# Designing a nanobody against a PRC-barrel protein

How can a binder cover a nonpolar patch while satisfying the charges around it? This site on the PRC-barrel domain-containing protein of Thermogymnomonas acidicola mixes hydrophobic side chains with lysines, arginines, acidic groups and backbone available for hydrogen bonding.

Target sequence: MKKFVSDLLKKSVATSDGTVVGSVENLRIDQSSGELKSIVVQPTRGMKLLDPSTEGEFERDPDGRYLIPIALMRSFRDICVVDVKIQQKQ

Starting nanobody: QVQLVESGGGLVQAGGSLRLSCAASGNIFGLNIMGWYRQTPGSQRELVATINAYDGKYAGNTNYVDSVKGRFTISGDNAKNTVYLQMSSLKPEDTAVYYCNLDRLDTSYLEIDEYWGQGTQVTVSS

Co-folded model of the target and the binder:
């Protein structure tokens, strides 16, 4: 059965160990290629998402949402599982 | 439009090894999460292992259920569009039908697809 990537909208986003880190707020298309390259994640309050390769914080938009590359997704059936590290403030 | 063909199942004594193969045909670009699930009668399918491929290249991002860690290894062969499950130190509890699975996110057509193989029996005798 085929579904559209818009079905990802509002799904919970979690790490592989099951920690919920936010939800899919939007999808971002790369203008030059026309391809979906990132999901836009509304983070759980106080959550920082870190790129496992650089250990730096992922890019954020002006509203504080994270741009997470599609290549880091490990599952997208029921929830979106992503390969990210977390740091919870306070 | 993707077909999955499994092979490599069979009967093996406890402590032995088997290698399962899953060959994919058709368009594999985009994000592909390939892997293996297993099922015994009366139970739901359970995840065994997955490996991610992005634009047809397996990057080594793997995931395993705890009961197989250290015994099973999933890997991919980009040239053959094939994923392997190397199963070692097999136990009678590993007896199941093993299903190849592909969850695909097509980044160009913006579609999500799910594909399954027909399954291959693995039987581990004591």
């Amino acid at each position: 059965m085929k579904k559209f990537v818009s079905d990802l909208l509002k799904k919970s986003v979690a790490t592989s160990d099951g920690t919920v880190v936010g939800s899919v707020e939007n999808l971002r298309i790369d203008q030059s290629s026309g391809e979906l390259k990132s999901i836009v994640v509304q983070p759980t309050r106080g959550m920082k998402l870190l790129d496992p390769s650089t250990e730096g914080e992922f890019e954020r938009d002006p509203d504080g949402r994270y741009l997470i590359p599609i290549a880091l997704m490990r599952s997208f059936r029921d929830i979106c599982v992503v390969d990210v590290k977390i740091q919870q403030k306070q | 439009q993707v077909q999955l063909v499994e092979s490599g199942g069979g009967l093996v004594q406890a402590g032995g090894s088997l290698r399962l193969s899953c060959a994919a045909s058709g368009n594999i670009f985009g994000l592909n999460i390939m892997g293996w699930y297993r099922q015994t009668p009366g139970s739901q399918r359970e995840l065994v292992a997955t490996i991610n491929a992005y634009d047809g290249k397996y990057a080594g991002n793997t995931n395993y259920v705890d009961s197989v860690k250290g015994r099973f290894t999933i890997s991919g062969d980009n040239a053959k569009n094939t994923v392997y499950l190397q199963m070692s130190s097999l136990k009678p509890e590993d007896t199941a039908v093993y299903y190849c699975n592909l969850d695909r996110l097509d980044t160009s057509y913006l579609e999500i697809d799910e594909y399954w193989g027909q399954g291959t029996q693995v039987t581990v005798s004591s």

All structures and binding outcomes here come from computation, and none is a measurement. Numbering is sequential along each chain, with no antibody scheme. Every edit is in the binder, and each mutant is compared with the baseline, the best design so far.

## Tyrosine 54 to valine, aspartate 103 to isoleucine, isoleucine 112 to tryptophan

What do these three hydrophobic replacements do?

Prediction: Computed binding goes down sharply. In the baseline, Tyr54 touches target Ile70 and Ala71, Asp103 pairs with target Arg77, and Ile112 nestles against target Val5, Leu8 and Phe76. The mutant cannot be placed reliably, so lost charge pairing and crowding are only possible causes.

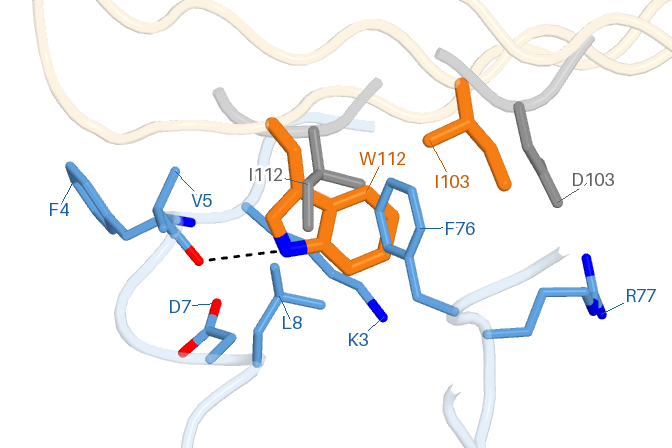
Isoleucine 112 to tryptophan and aspartate 103 to isoleucine, with old side chains gray, new ones orange, and target residues, including Val5, Phe76 and Arg77, blue. Here and below, any dashes link polar atoms that lie close in one sampled model; the description keeps to bonds found in a majority of the models.

## Threonine 107 to histidine, leucine 110 to methionine

How does CDR3 take this pair?

Prediction: It is expected to reduce affinity greatly. Thr107 hydrogen-bonds to target Glu35 and the Leu36 backbone, while Leu110 rests on target Val5 and Ile29. No dependable complex emerges, and neither edit can be blamed separately.

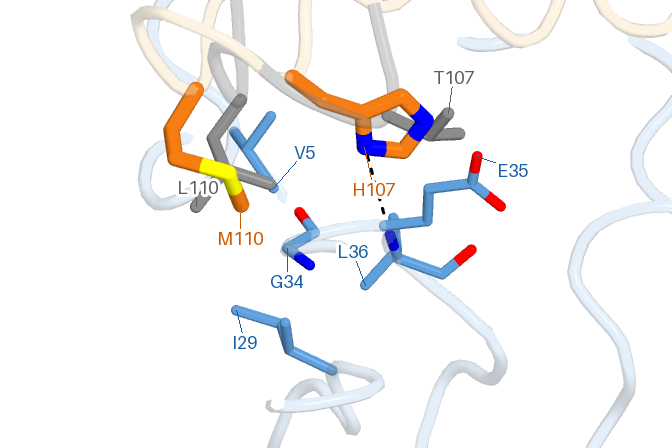
Threonine 107 to histidine and leucine 110 to methionine near target Val5, Ile29 and Glu35.

## Threonine 107 to phenylalanine

What about a phenyl ring here, alone?

Prediction: The effect is strongly negative, with the binding geometry uncertain. Phenylalanine lacks the hydroxyl that can bond to target Glu35 and, like histidine, may be too bulky.

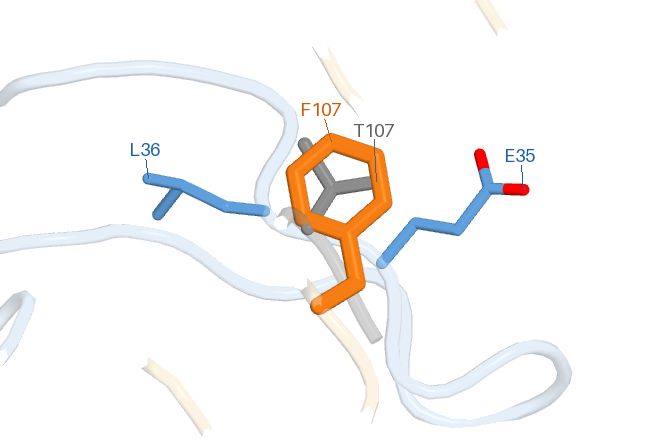
Threonine 107 to phenylalanine beside target Glu35 and Leu36.

## Aspartate 103 to phenylalanine, serine 108 to glycine, glutamate 111 to serine

What follows from replacing two acids and a serine?

Prediction: Computed binding falls steeply, and no trustworthy arrangement is found. Ser108 only grazes target Glu35, so losing the salt bridges from Asp103 to target Arg77 and Glu111 to target Lys2 seems the likelier cause.

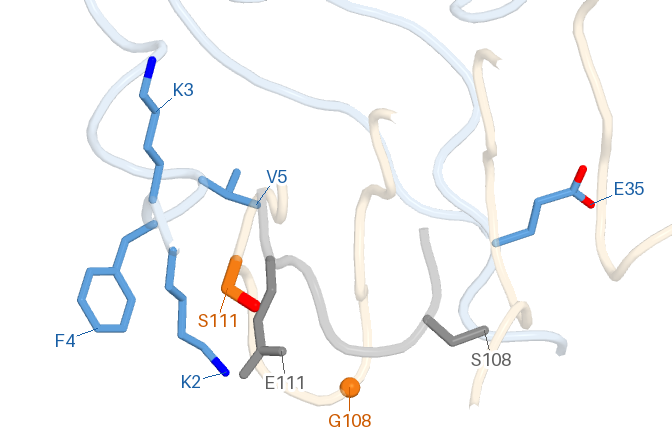
Glutamate 111 to serine and serine 108 to glycine near target Lys2, Phe4 and Glu35.

## Isoleucine 112 to valine

Does one carbon matter?

Prediction: The edit is expected to reduce affinity. Valine keeps the backbone bond to target Lys3 and touches target Val5 and Phe76, but loses packing against Lys3 and Leu8. It probably underfills this patch.

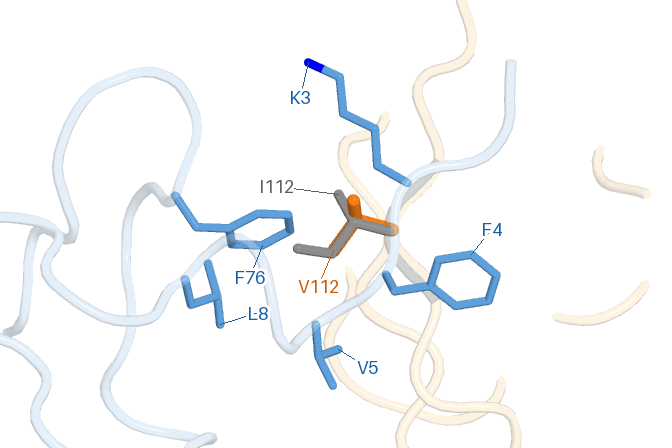
Isoleucine 112 to valine among target Val5, Leu8 and Phe76.

## Asparagine 52 to arginine, leucine 105 to methionine

How do two longer side chains fare?

Prediction: Computed binding goes up, and this becomes the baseline. In CDR2, Asn52 bonds to the backbone of target Met73; Arg52 adds bonds to the target's Ala71 and Leu72 backbone and a salt bridge to Asp83, despite nearing its positive Arg74. Met105 trades target Leu36 for Met73, while Glu114 loses its bridge to target Arg77. Arginine's reach may explain the gain, but neither edit is tested alone.

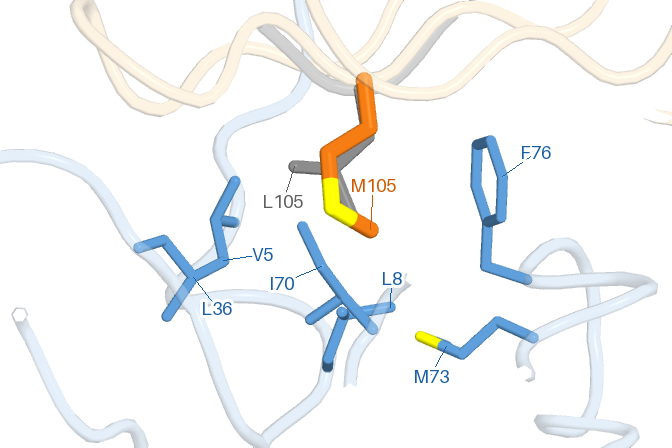
Leucine 105 to methionine among target Val5, Leu36, Met73 and Phe76.

## Serine 108 to aspartate, leucine 110 to isoleucine

What do an added charge and a shifted branch do?

Prediction: They are predicted to impair binding severely, leaving no reliable complex. Aspartate may repel target Glu35, which Ser108 brushes, and isoleucine's branching may disturb the backbone bond from Leu110 to target Val5.

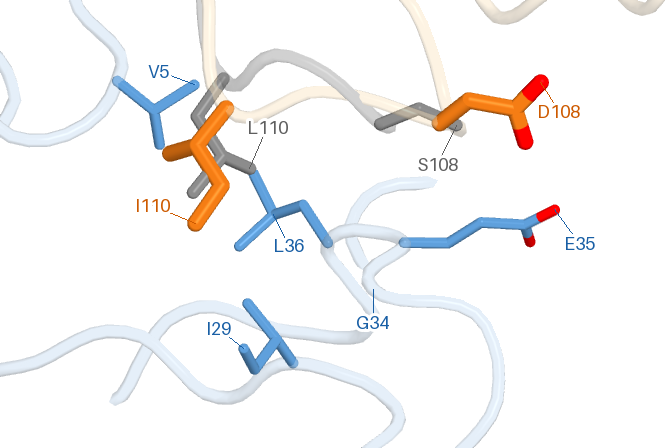
Serine 108 to aspartate and leucine 110 to isoleucine near target Val5, Ile29 and Glu35.

## Arginine 52 to serine, tyrosine 109 to lysine, leucine 110 to asparagine

How does this polar trio compare?

Prediction: It is inferior by the score. Ser52 replaces arginine's network with a hydrogen bond to target Arg74. Asn110 holds on to target Val5 but loses Ile29. Either loss could matter, whereas neither residue at binder position 109 engages the target steadily.

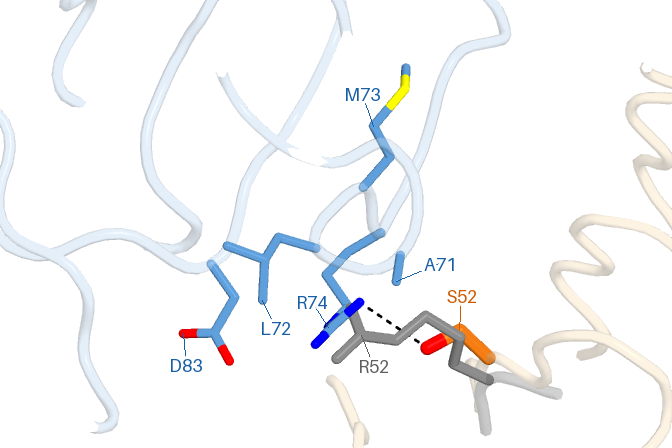
Arginine 52 to serine near target Ala71, Met73, Arg74 and Asp83.

## Aspartate 113 to tryptophan

What happens when a ring replaces this acid?

Prediction: The effect is positive, and the edit is carried forward. A salt bridge to target Lys2 gives way to packing against that lysine. Glu114 gains a backbone bond to target Met1, though Glu111 leaves target Phe4. Because Glu111 still pairs with Lys2, a second acid may be dispensable.

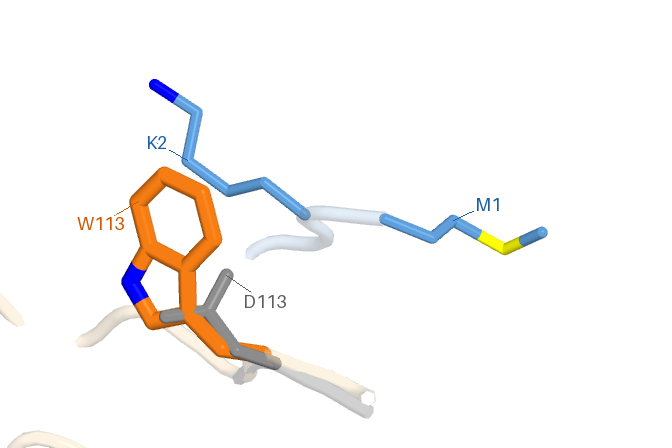
Aspartate 113 to tryptophan beside target Met1 and Lys2.

## Serine 108 to tyrosine

How does bulk affect this peripheral position?

Prediction: It is expected to enhance affinity, and Tyr108 joins the baseline. Serine skims target Glu35, and tyrosine skims Gly34 as well. Such faint contacts do not explain the gain.

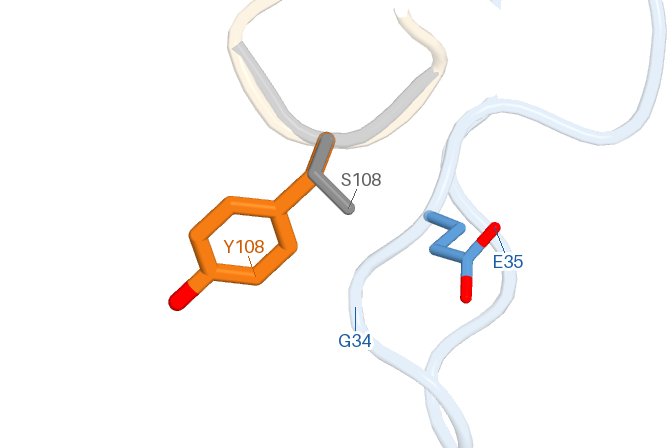
Serine 108 to tyrosine beside target Gly34 and Glu35.

## Isoleucine 112 to tyrosine

Does the hydrophobic patch prefer a ring?

Prediction: Computed binding goes down. Tyrosine keeps the same partners, including target Val5, Leu8 and Phe76. However, backbone hydrogen bonds from Thr62 to target Arg74 and Glu114 to target Met1 disappear, suggesting that the binder shifts.

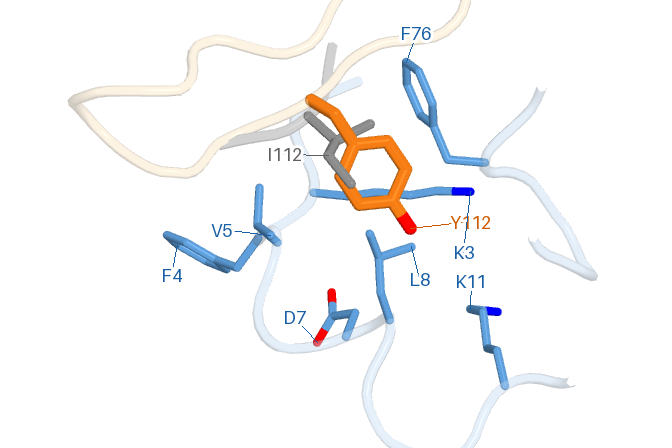
Isoleucine 112 to tyrosine among target Val5, Leu8 and Phe76.

## Aspartate 103 to asparagine, glutamate 111 to tyrosine, isoleucine 112 to tyrosine

What if two acids become neutral alongside that ring?

Prediction: The mutant is far inferior by the score. Tyr112 retains isoleucine's contacts and Tyr111 lies against target Lys2 and Phe4, but both replaced acids lose their salt bridges. Target Arg77 pairs with binder Glu114 instead and loses its bond to binder Asn101.

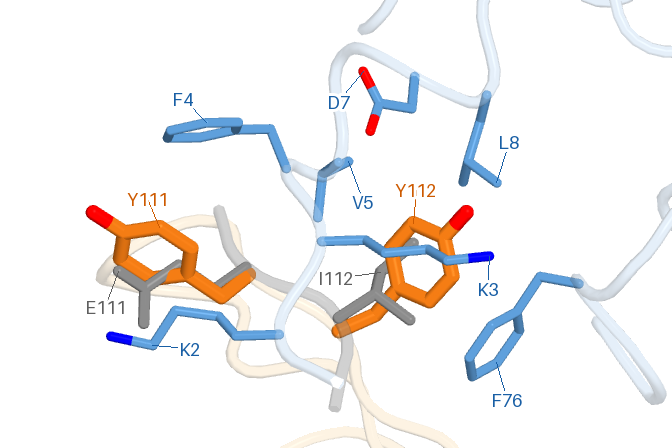
Isoleucine 112 to tyrosine and glutamate 111 to tyrosine near target Lys2, Phe4 and Phe76.

## Isoleucine 112 to tyrosine, glutamate 114 to aspartate

What if a shorter acid accompanies the ring?

Prediction: Computed binding drops greatly. Tyr112 again keeps its partners. Asp114 exchanges the backbone bond to target Met1 for a bridge to target Arg77, and Thr107 loses its bond to target Glu35. Binder Asp103 and Asp114 may compete for one arginine.

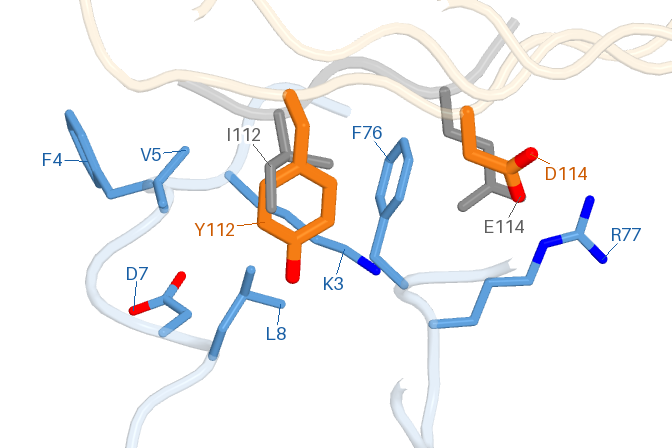
Isoleucine 112 to tyrosine and glutamate 114 to aspartate near target Val5, Phe76 and Arg77.

## Tyrosine 54 to phenylalanine

Does this hydroxyl matter?

Prediction: Computed binding is about unchanged, so the baseline stays. Either ring rests on target Ile70, suggesting that the hydroxyl adds little.

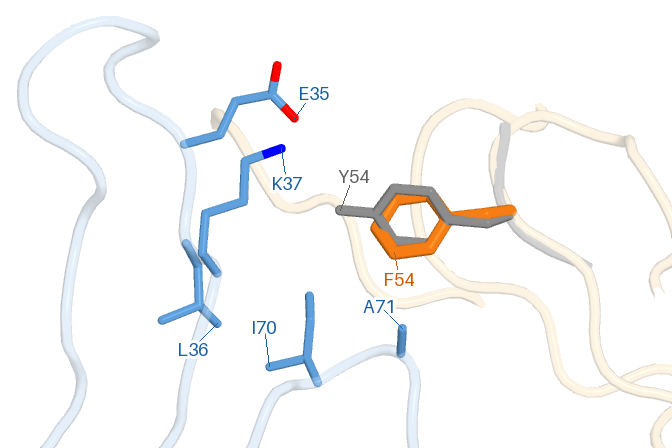
Tyrosine 54 to phenylalanine near target Ile70 and Ala71.

## Aspartate 103 to asparagine, glutamate 111 to tyrosine

How do these edits fare with Ile112 retained?

Prediction: They are predicted to impair binding. Their positions lose salt bridges to target Arg77 and Lys2. New contacts from Tyr111 to target Phe4 and Glu114 to target Arg77 apparently fail to compensate.

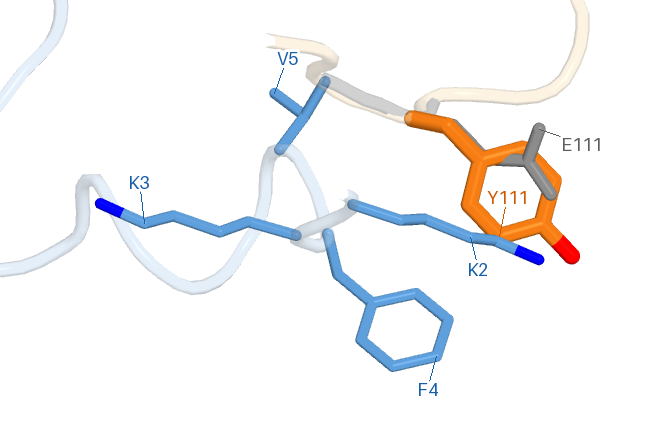
Glutamate 111 to tyrosine beside target Lys2 and Phe4.

## Aspartate 103 to asparagine, isoleucine 112 to tyrosine, glutamate 114 to aspartate

What do these familiar edits do together?

Prediction: They are predicted to improve binding, and all are kept. Asn103 gives up the bridge to target Arg77 and bonds to the backbone of target Phe76. Asp114 takes over that bridge, while Tyr112 keeps isoleucine's partners. Target Arg74 gains bonds to binder Thr50 and Asn61 but loses one to Thr62.

Only Asn103 separates this mutant from the much poorer Tyr112 and Asp114 pair, so it helps in this setting, perhaps by relieving repulsion between neighboring acids.

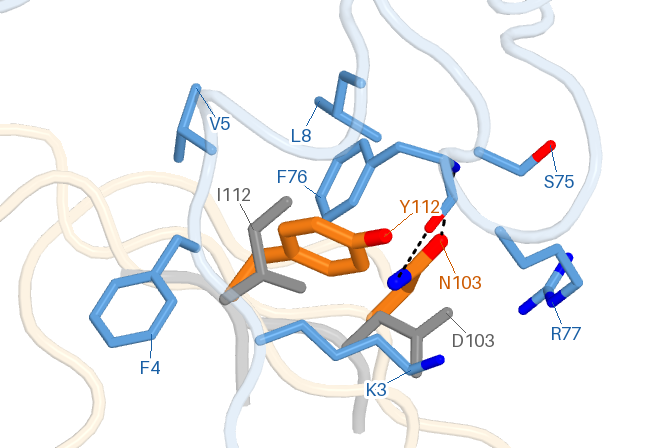
Isoleucine 112 to tyrosine and aspartate 103 to asparagine near target Val5, Phe76 and Arg77.

## What this target wants from a binder

That last mutant is the best overall, with computed binding far above the start. It carries Arg52, Asn103, Met105, Tyr108, Tyr112, Trp113 and Asp114.

Final nanobody: QVQLVESGGGLVQAGGSLRLSCAASGNIFGLNIMGWYRQTPGSQRELVATIRAYDGKYAGNTNYVDSVKGRFTISGDNAKNTVYLQMSSLKPEDTAVYYCNLNRMDTYYLEYWDYWGQGTQVTVSS

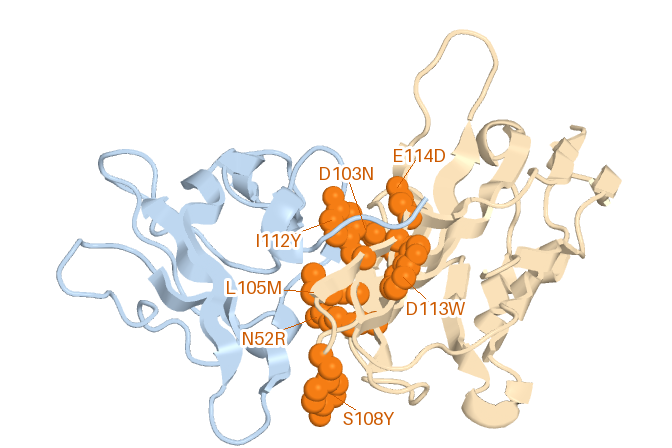
The final complex, with the target pale blue, the binder pale orange and side chains that differ from the start as orange spheres.

The predictions favor a CDR3 that bonds backbone to backbone with target Lys3, Val5 and Leu36, while binder Met105, Leu110 and residue 112 cover the patch around target Val5 and Phe76. At 112, isoleucine beats valine, and tyrosine comes out ahead only alongside Asn103 and Asp114.

Around that core, they favor one acid each for target Lys2 and Arg77, supplied by binder Glu111 and Asp114, with a neutral amide at 103. They also favor binder Arg52 reaching target Asp83, a small hydroxyl-bearing Thr107, and aromatic rings at binder positions 54, 108 and 113.

They argue against rings at 107 and against leaving target Lys2 without an acidic partner. Every mutant replacing Leu110 also fares worse, though always with other edits present.